# Pairing a minibinder with the strands of an EthD family reductase

A β-strand edge poses a particular chemical problem. Its backbone amides and carbonyls need hydrogen-bond partners at the right spacing, while the side chains above and below them need neighbors of suitable size and polarity. The site considered here, on a bacterial EthD family reductase, consisted largely of strands and adjoining loops, and the binder was a 91-residue miniprotein.

Target sequence, possibly one domain of the protein: SGAEPTIVLNVLYNEPSDPDAFERYYAETHLPLVDKIAGISRAVLTKGLPGPDGSKPPFYRTAQIFFADAAQMAASMGSPEGAAA

Starting binder: GPFFLHTAFAYMYLENPKEPYSKSIYNAIDVIVEKYREELADYVKDEKEREKETAIFREKLSIYIKNQIEAFKQGKPPYLPYAETEEFDFN

Every structure and effect described here was computed from structure predictions, and none was measured.

In the starting model, the binder's first strand paired with the target strand containing Val8 and Asn10, and its second strand paired with the one containing Ala43 to Lys47. A binder helix lay against target Leu12 and Phe59. Each variant carried two substitutions in the binder and was compared with the incumbent, the best design up to that point.

## 1. Ala10Leu and Tyr64Ile

This pair was predicted to be strongly detrimental to binding relative to the incumbent. Binder Ala10 had rested against target Leu9 and Met73. Tyr64 had hydrogen-bonded to target Asn10 and Gln64 while packing on Leu12 and Phe59. The variant could not be placed reliably, so its contacts were unknown. Leucine may have crowded a small space, and isoleucine lacks both the reach and the hydroxyl of tyrosine.

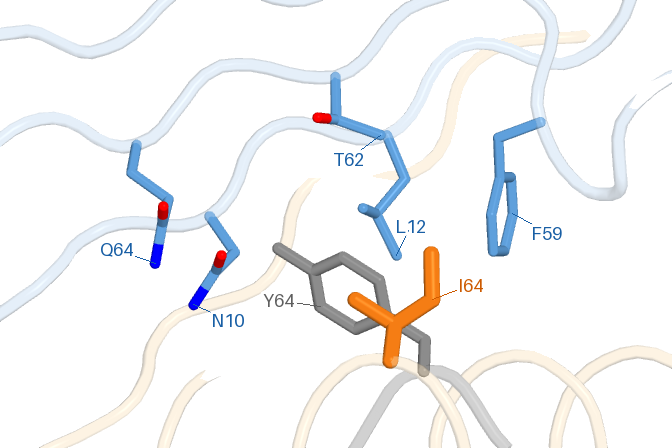
Tyr64Ile near target Asn10, Leu12, Phe59 and Gln64, with the old side chain in gray, the new one in orange and target residues in blue. Each close-up shows one of several predicted models, with close polar atoms joined by dashes; the text counts only contacts that most of the models share.

## 2. Leu61Lys and Ala83Asn

The binder with these substitutions was predicted to underperform the incumbent by a wide margin. Leu61 had only grazed target Leu12 and Phe59, and Ala83 the target stretch from Thr46 to Leu49. Again no trustworthy arrangement emerged. Such light contacts did not explain the loss, although a charge in place of a helix leucine could have disturbed the binder's own packing.

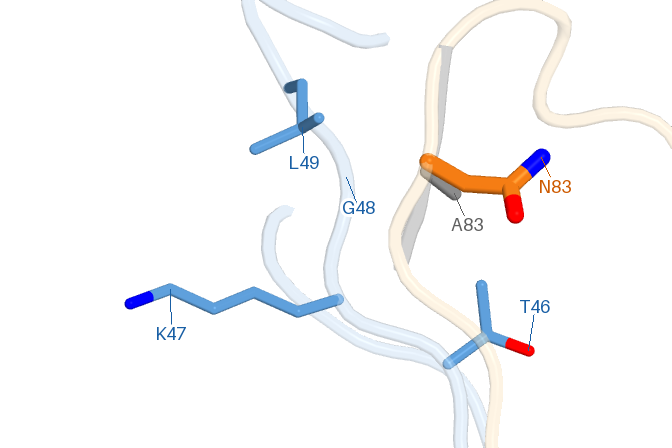
Ala83Asn beside target Thr46, Lys47, Gly48 and Leu49.

## 3. Pro77Val and Pro78Asp

With these loop substitutions, engagement with the target was expected to be preserved. Val77 packed on target Val44 and Phe66, where proline had made no consistent contact. Asp78 kept its predecessor's packing on target Gln64 and added hydrogen bonds to Thr62 and Gln64. However, binder Tyr64 lost target Asn10, and binder Met12 lost target Ile7. Gains and losses may have canceled, and the starting design remained the incumbent.

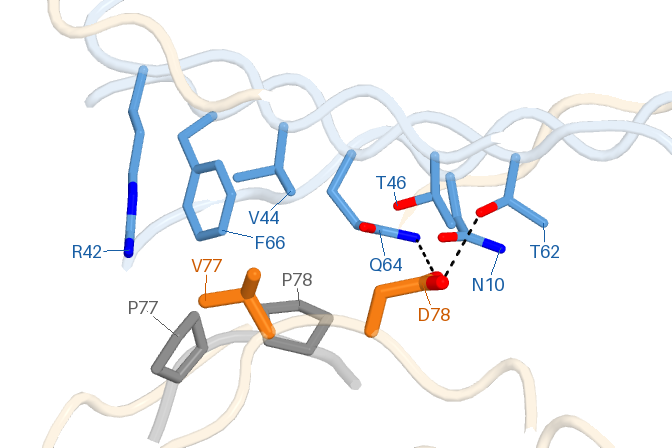
Pro77Val and Pro78Asp among target Val44, Thr62, Gln64 and Phe66.

## 4. Phe3Trp and Tyr13Phe

The model returned essentially unaltered binding for this pair. Trp3 retained the backbone hydrogen bond to target Ser17, and its larger ring reached Phe22 and Tyr25. Binder Phe13 kept its backbone bond to target Thr6 and its packing on Val8, but no longer packed on Thr6. The added aromatic contact brought no net advantage, and neither substitution was kept.

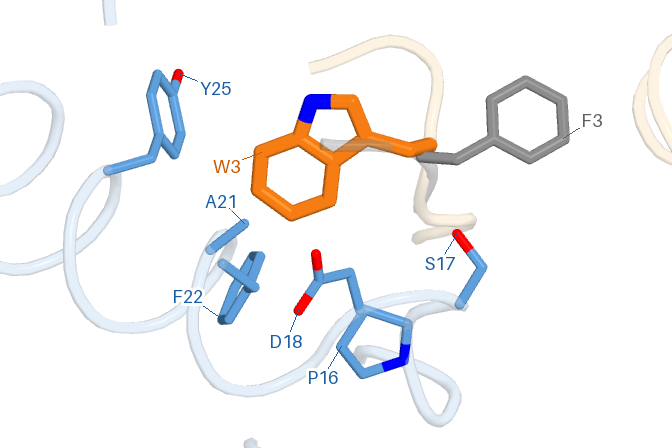
Phe3Trp near target Ser17, Phe22 and Tyr25.

## 5. Tyr11Phe and Glu15Tyr

Together these were predicted to benefit binding relative to the incumbent. Binder Tyr11 had paired its backbone with target Val8 and packed on Asn10. Phe11 paired with Asn10 instead and packed on both Asn10 and Leu12. Glu15 had lacked a stable partner, whereas Tyr15 paired with and packed on target Thr6.

The binder's first strand had thus slid by two residues, a shift that keeps side chains on the same face of a sheet. Binder Thr7 now paired with target Asn14 and Phe9 with Leu12, while the backbone bonds of binder Phe3 and Leu5 disappeared. Tyrosine suits strands better than glutamate does, and phenylalanine suits a leucine neighbor, so either could have favored the new register. This variant became the incumbent.

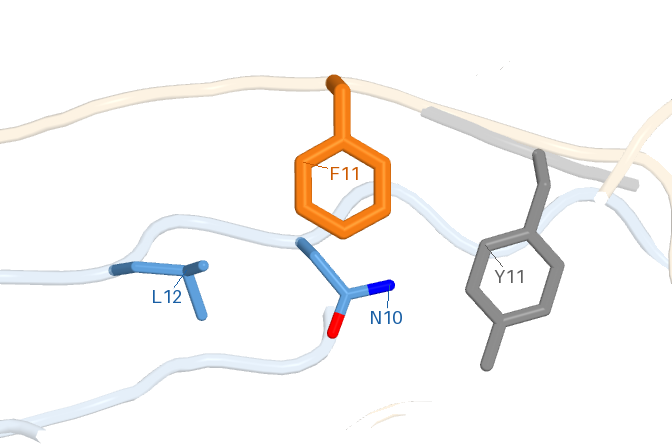
Tyr11Phe beside target Asn10 and Leu12, with the old binder superimposed on the new pose.

## 6. Thr7Asn and Pro78Gly

The binder with this pair was predicted to outbind the incumbent. Asn7 preserved threonine's backbone bond to target Asn14. Pro78 had packed on target Val44 and Gln64, whereas Gly78 hydrogen-bonded to Gln64 through its backbone. Binder Pro77 took over the contact with Val44, binder Phe88 gained packing on target Ala43, and binder Tyr64 gave up its bond to Gln64.

Glycine has flexibility and a backbone NH that proline lacks, which may have let the loop settle, although its effect was not isolated. Both substitutions were carried forward into the new incumbent.

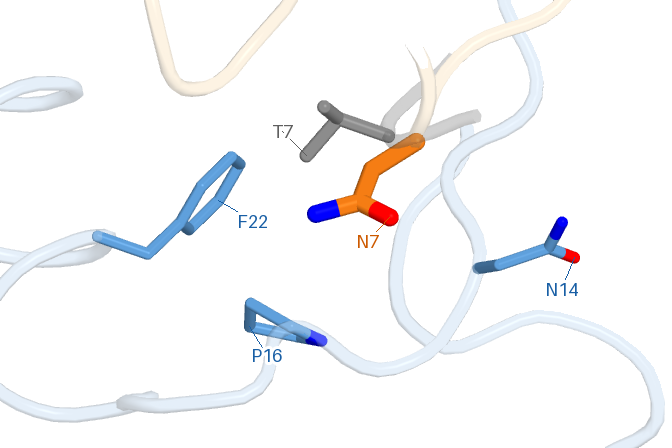
Thr7Asn near target Asn14, Pro16 and Phe22.

## 7. Pro81Ala and Ala83Pro

With these substitutions, engagement was expected to be severely impaired. Position 81 had no lasting target contact in either form. Pro83 packed on target Leu49, Pro50 and Pro57, where alanine had made only glancing contact with the stretch from Thr46 to Leu49. Elsewhere, binder Phe72 lost target Val8 and binder Leu80 lost target Thr62. Moving a proline from the loop into the second strand may have distorted the approach to the target. The incumbent stood.

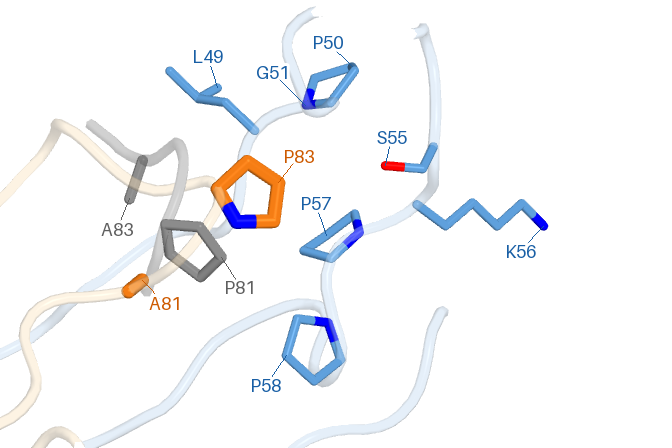
Pro81Ala and Ala83Pro near target Leu49, Pro50 and Pro57, with the old binder superimposed on the new pose.

## 8. Tyr13Ile and Phe90Tyr

The prediction for this pair was impaired binding. Binder Ile13 kept the backbone bond to target Val8 but lost the packing that the tyrosine ring had supplied. Its neighbors Met12 and Leu14 also lost target Leu9 and Ile7, respectively. Tyr90 reproduced phenylalanine's contacts with target Ile40, Ser41 and Arg42. The looser first strand was therefore the more plausible cause, and the variant was dropped.

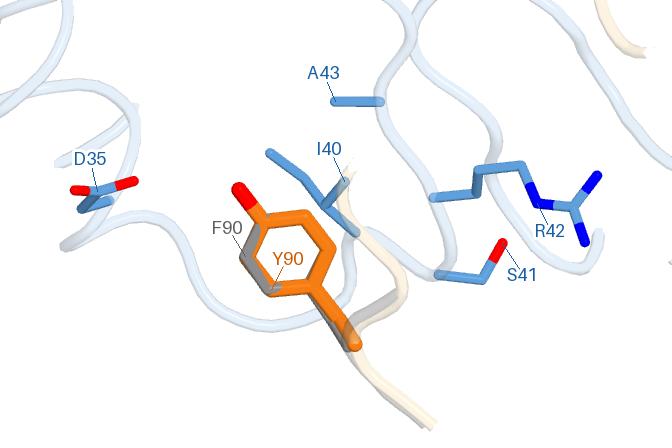
Phe90Tyr near target Asp35, Ile40, Ser41 and Arg42.

## 9. Gly75Ala and Glu86His

These substitutions were predicted to be detrimental relative to the incumbent. Ala75, like glycine, only brushed target Ser1, and His86 kept glutamate's backbone bond to target Leu45. The contacts offered no explanation. Reduced loop freedom or the lost negative charge might have mattered.

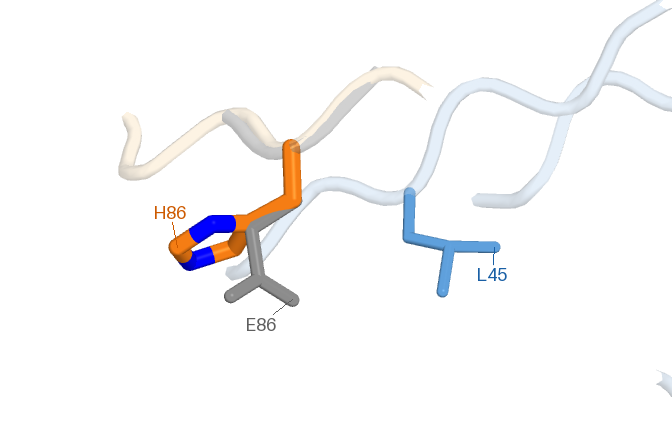
Glu86His beside target Leu45.

## 10. Gln68Tyr and Phe88Tyr

This binder was predicted to fall far short of the incumbent. Binder Gln68 had hydrogen-bonded to target Asn10 and packed on Gln64, and tyrosine kept only the packing. Tyr88 still paired with target Ala43 and packed on Leu45, but no longer packed on Ala43. Binder Gly78 also lost its bond to target Gln64. A bulky ring may have been a poor replacement for an amide partner, and a hydroxyl may have fitted badly beside nonpolar side chains.

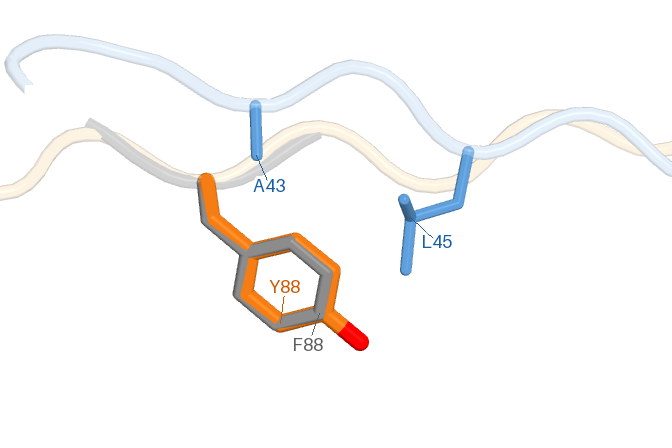
Phe88Tyr against target Ala43 and Leu45.

## 11. Lys60Trp and Phe90Tyr

With this pair, engagement was expected to be preserved. Lys60 had hydrogen-bonded to the backbone of target Pro58 and packed on Pro58 and Phe59. Trp60 packed on Leu12 and Phe59 instead, while binder Tyr64 lost target Phe59 and Thr62. Tyr90 kept the contacts of phenylalanine and this time also hydrogen-bonded to target Asp35.

Its apparent tolerance here added to the suspicion that Tyr13Ile had caused the loss in variant 8, without proving it. The incumbent was retained.

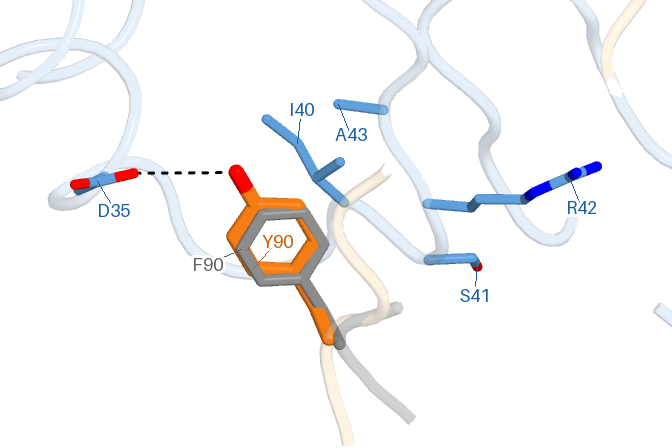
Phe90Tyr with target Asp35, Ile40, Ser41 and Arg42.

## 12. Phe4Leu and Leu80Phe

The model indicated about the same binding for this variant. Leu4 kept phenylalanine's packing on target Phe22 and Tyr25 and added target Tyr13 and His30. Leu80 had packed on target Pro58, Phe59 and Thr62, whereas Phe80 merely skimmed Val44. Either the changes offset each other or neither position mattered greatly, and neither substitution was adopted.

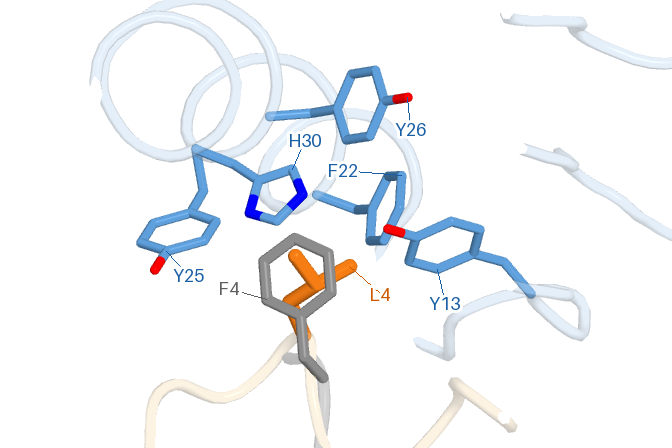
Phe4Leu among target Tyr13, Phe22, Tyr25 and His30.

## 13. Phe11Tyr and Ala83Val

This pair was predicted to be detrimental to binding relative to the incumbent. The restored Tyr11 stayed in the shifted register, kept phenylalanine's contacts and added a hydrogen bond to target Asn10. Meanwhile, binder Gln68 lost its own bond to Asn10, so the hydroxyl may simply have displaced an existing partner. Val83 packed on target Thr46, which alanine had hardly reached. Every replacement of Ala83 had accompanied a loss, though always alongside another substitution.

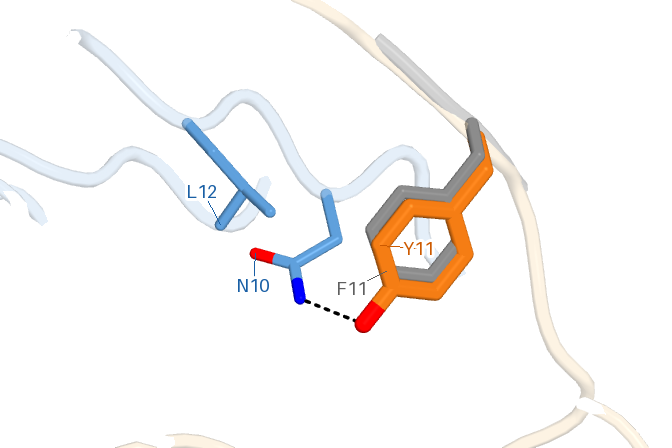
Phe11Tyr beside target Asn10 and Leu12.

## 14. Asn7Lys and Tyr64Glu

The binder with these substitutions was predicted to underperform the incumbent. Lys7 retained the backbone bond to target Asn14. Glu64 kept only the packing on target Phe59, losing tyrosine's hydrogen bond to Asn10 and its contacts with Leu12 and Thr62. A shorter, charged side chain seemed ill suited to this partly nonpolar patch. As in variant 1, the result was consistent with a preference for tyrosine's ring and hydroxyl.

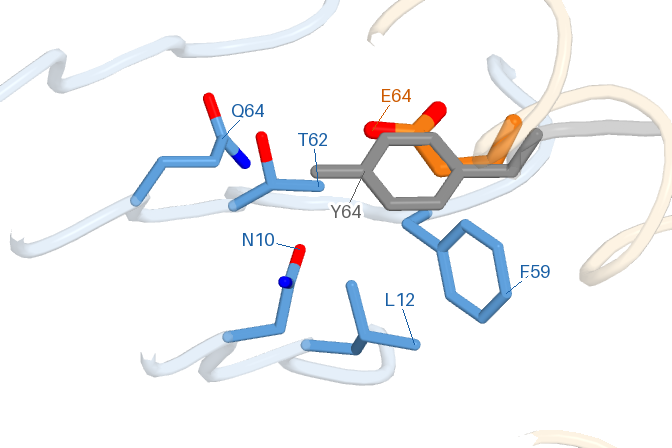
Tyr64Glu near target Asn10, Leu12, Phe59 and Thr62.

## 15. Tyr13Phe and Glu84Pro

With this pair, engagement was expected to be sharply impaired. Binder Phe13 kept its pairing and packing with target Val8 and also touched Asn10. Glu84 had paired with the backbone of target Lys47 and packed on Leu49. Pro84 did neither, making only faint contact from Val44 to Thr46.

Proline cannot donate a backbone hydrogen bond, which made it the likelier cause. Tyr13Phe had also been tolerated in variant 4, although in the earlier register. The variant was discarded.

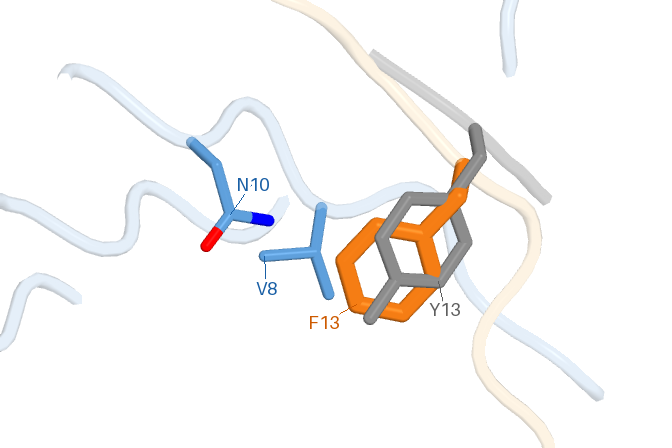
Tyr13Phe beside target Val8 and Asn10.

## 16. Phe3Ile and Asn7Ile

The model predicted impaired binding for these substitutions. Phe3 had no persistent contact in the incumbent, and Ile3 only brushed target Pro16 and Ser17. Ile7 paired with target Leu12 rather than Asn14, recovering the partner that position 7 had in the starting design. This suggested that the strand had slipped back toward its earlier register, and the incumbent was kept.

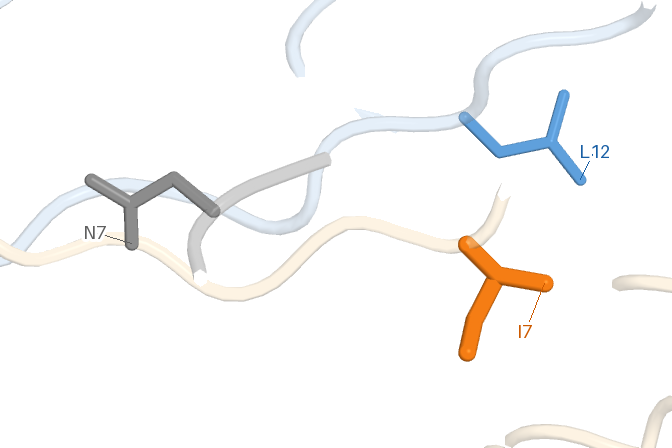
Asn7Ile beside target Leu12, with the old binder superimposed on the new pose.

## The resulting design

The best design overall was variant 6, carrying Thr7Asn, Tyr11Phe, Glu15Tyr and Pro78Gly. It was predicted to bind far better than the starting design, and its interface was modelled with confidence.

Final binder: GPFFLHNAFAFMYLYNPKEPYSKSIYNAIDVIVEKYREELADYVKDEKEREKETAIFREKLSIYIKNQIEAFKQGKPGYLPYAETEEFDFN

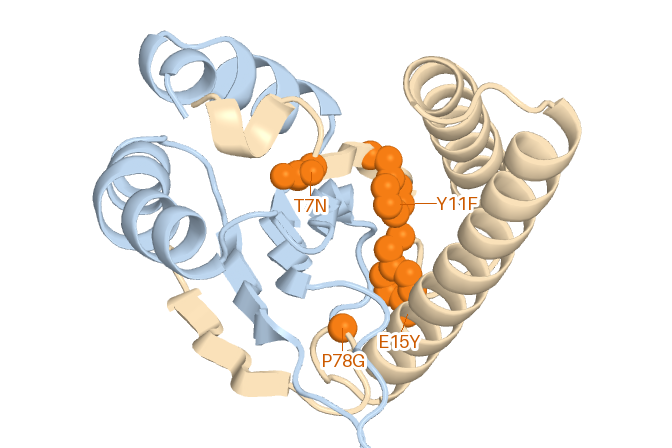
The final complex, with the target in pale blue, the binder in pale orange and the side chains that differ from the start as orange spheres.

## What this target asked of a binder

Because substitutions came in pairs, preferences at single positions remained inferences. The predictions favored backbone pairing along both target strands. On the first, binder positions 7, 9, 11, 13 and 15 met target Asn14, Leu12, Asn10, Val8 and Thr6, respectively. The favored side chains were asparagine at 7, phenylalanine at 11 against target Leu12, an aromatic ring at 13 over target Val8, and tyrosine at 15.

On the second, binder positions 82, 84, 86, 88 and 90 met target Leu49, Lys47, Leu45, Ala43 and Ser41, and binder Glu87 formed a salt bridge with target Arg42. Here the predictions favored a small alanine at 83, phenylalanine at 88 and either phenylalanine or tyrosine at 90. Between the strands, they favored binder Tyr64 and Gln68 as hydrogen-bond partners for target Asn10, with the tyrosine ring covering Leu12 and Phe59, and a flexible glycine at 78 near target Gln64.

The predictions argued against proline in the second strand, shorter side chains at 64, and added bulk or hydroxyls that disturbed the partners of target Asn10. Extra contacts near the binder's N-terminus brought no net gain, and new contacts generally did not pay when established ones were lost alongside them.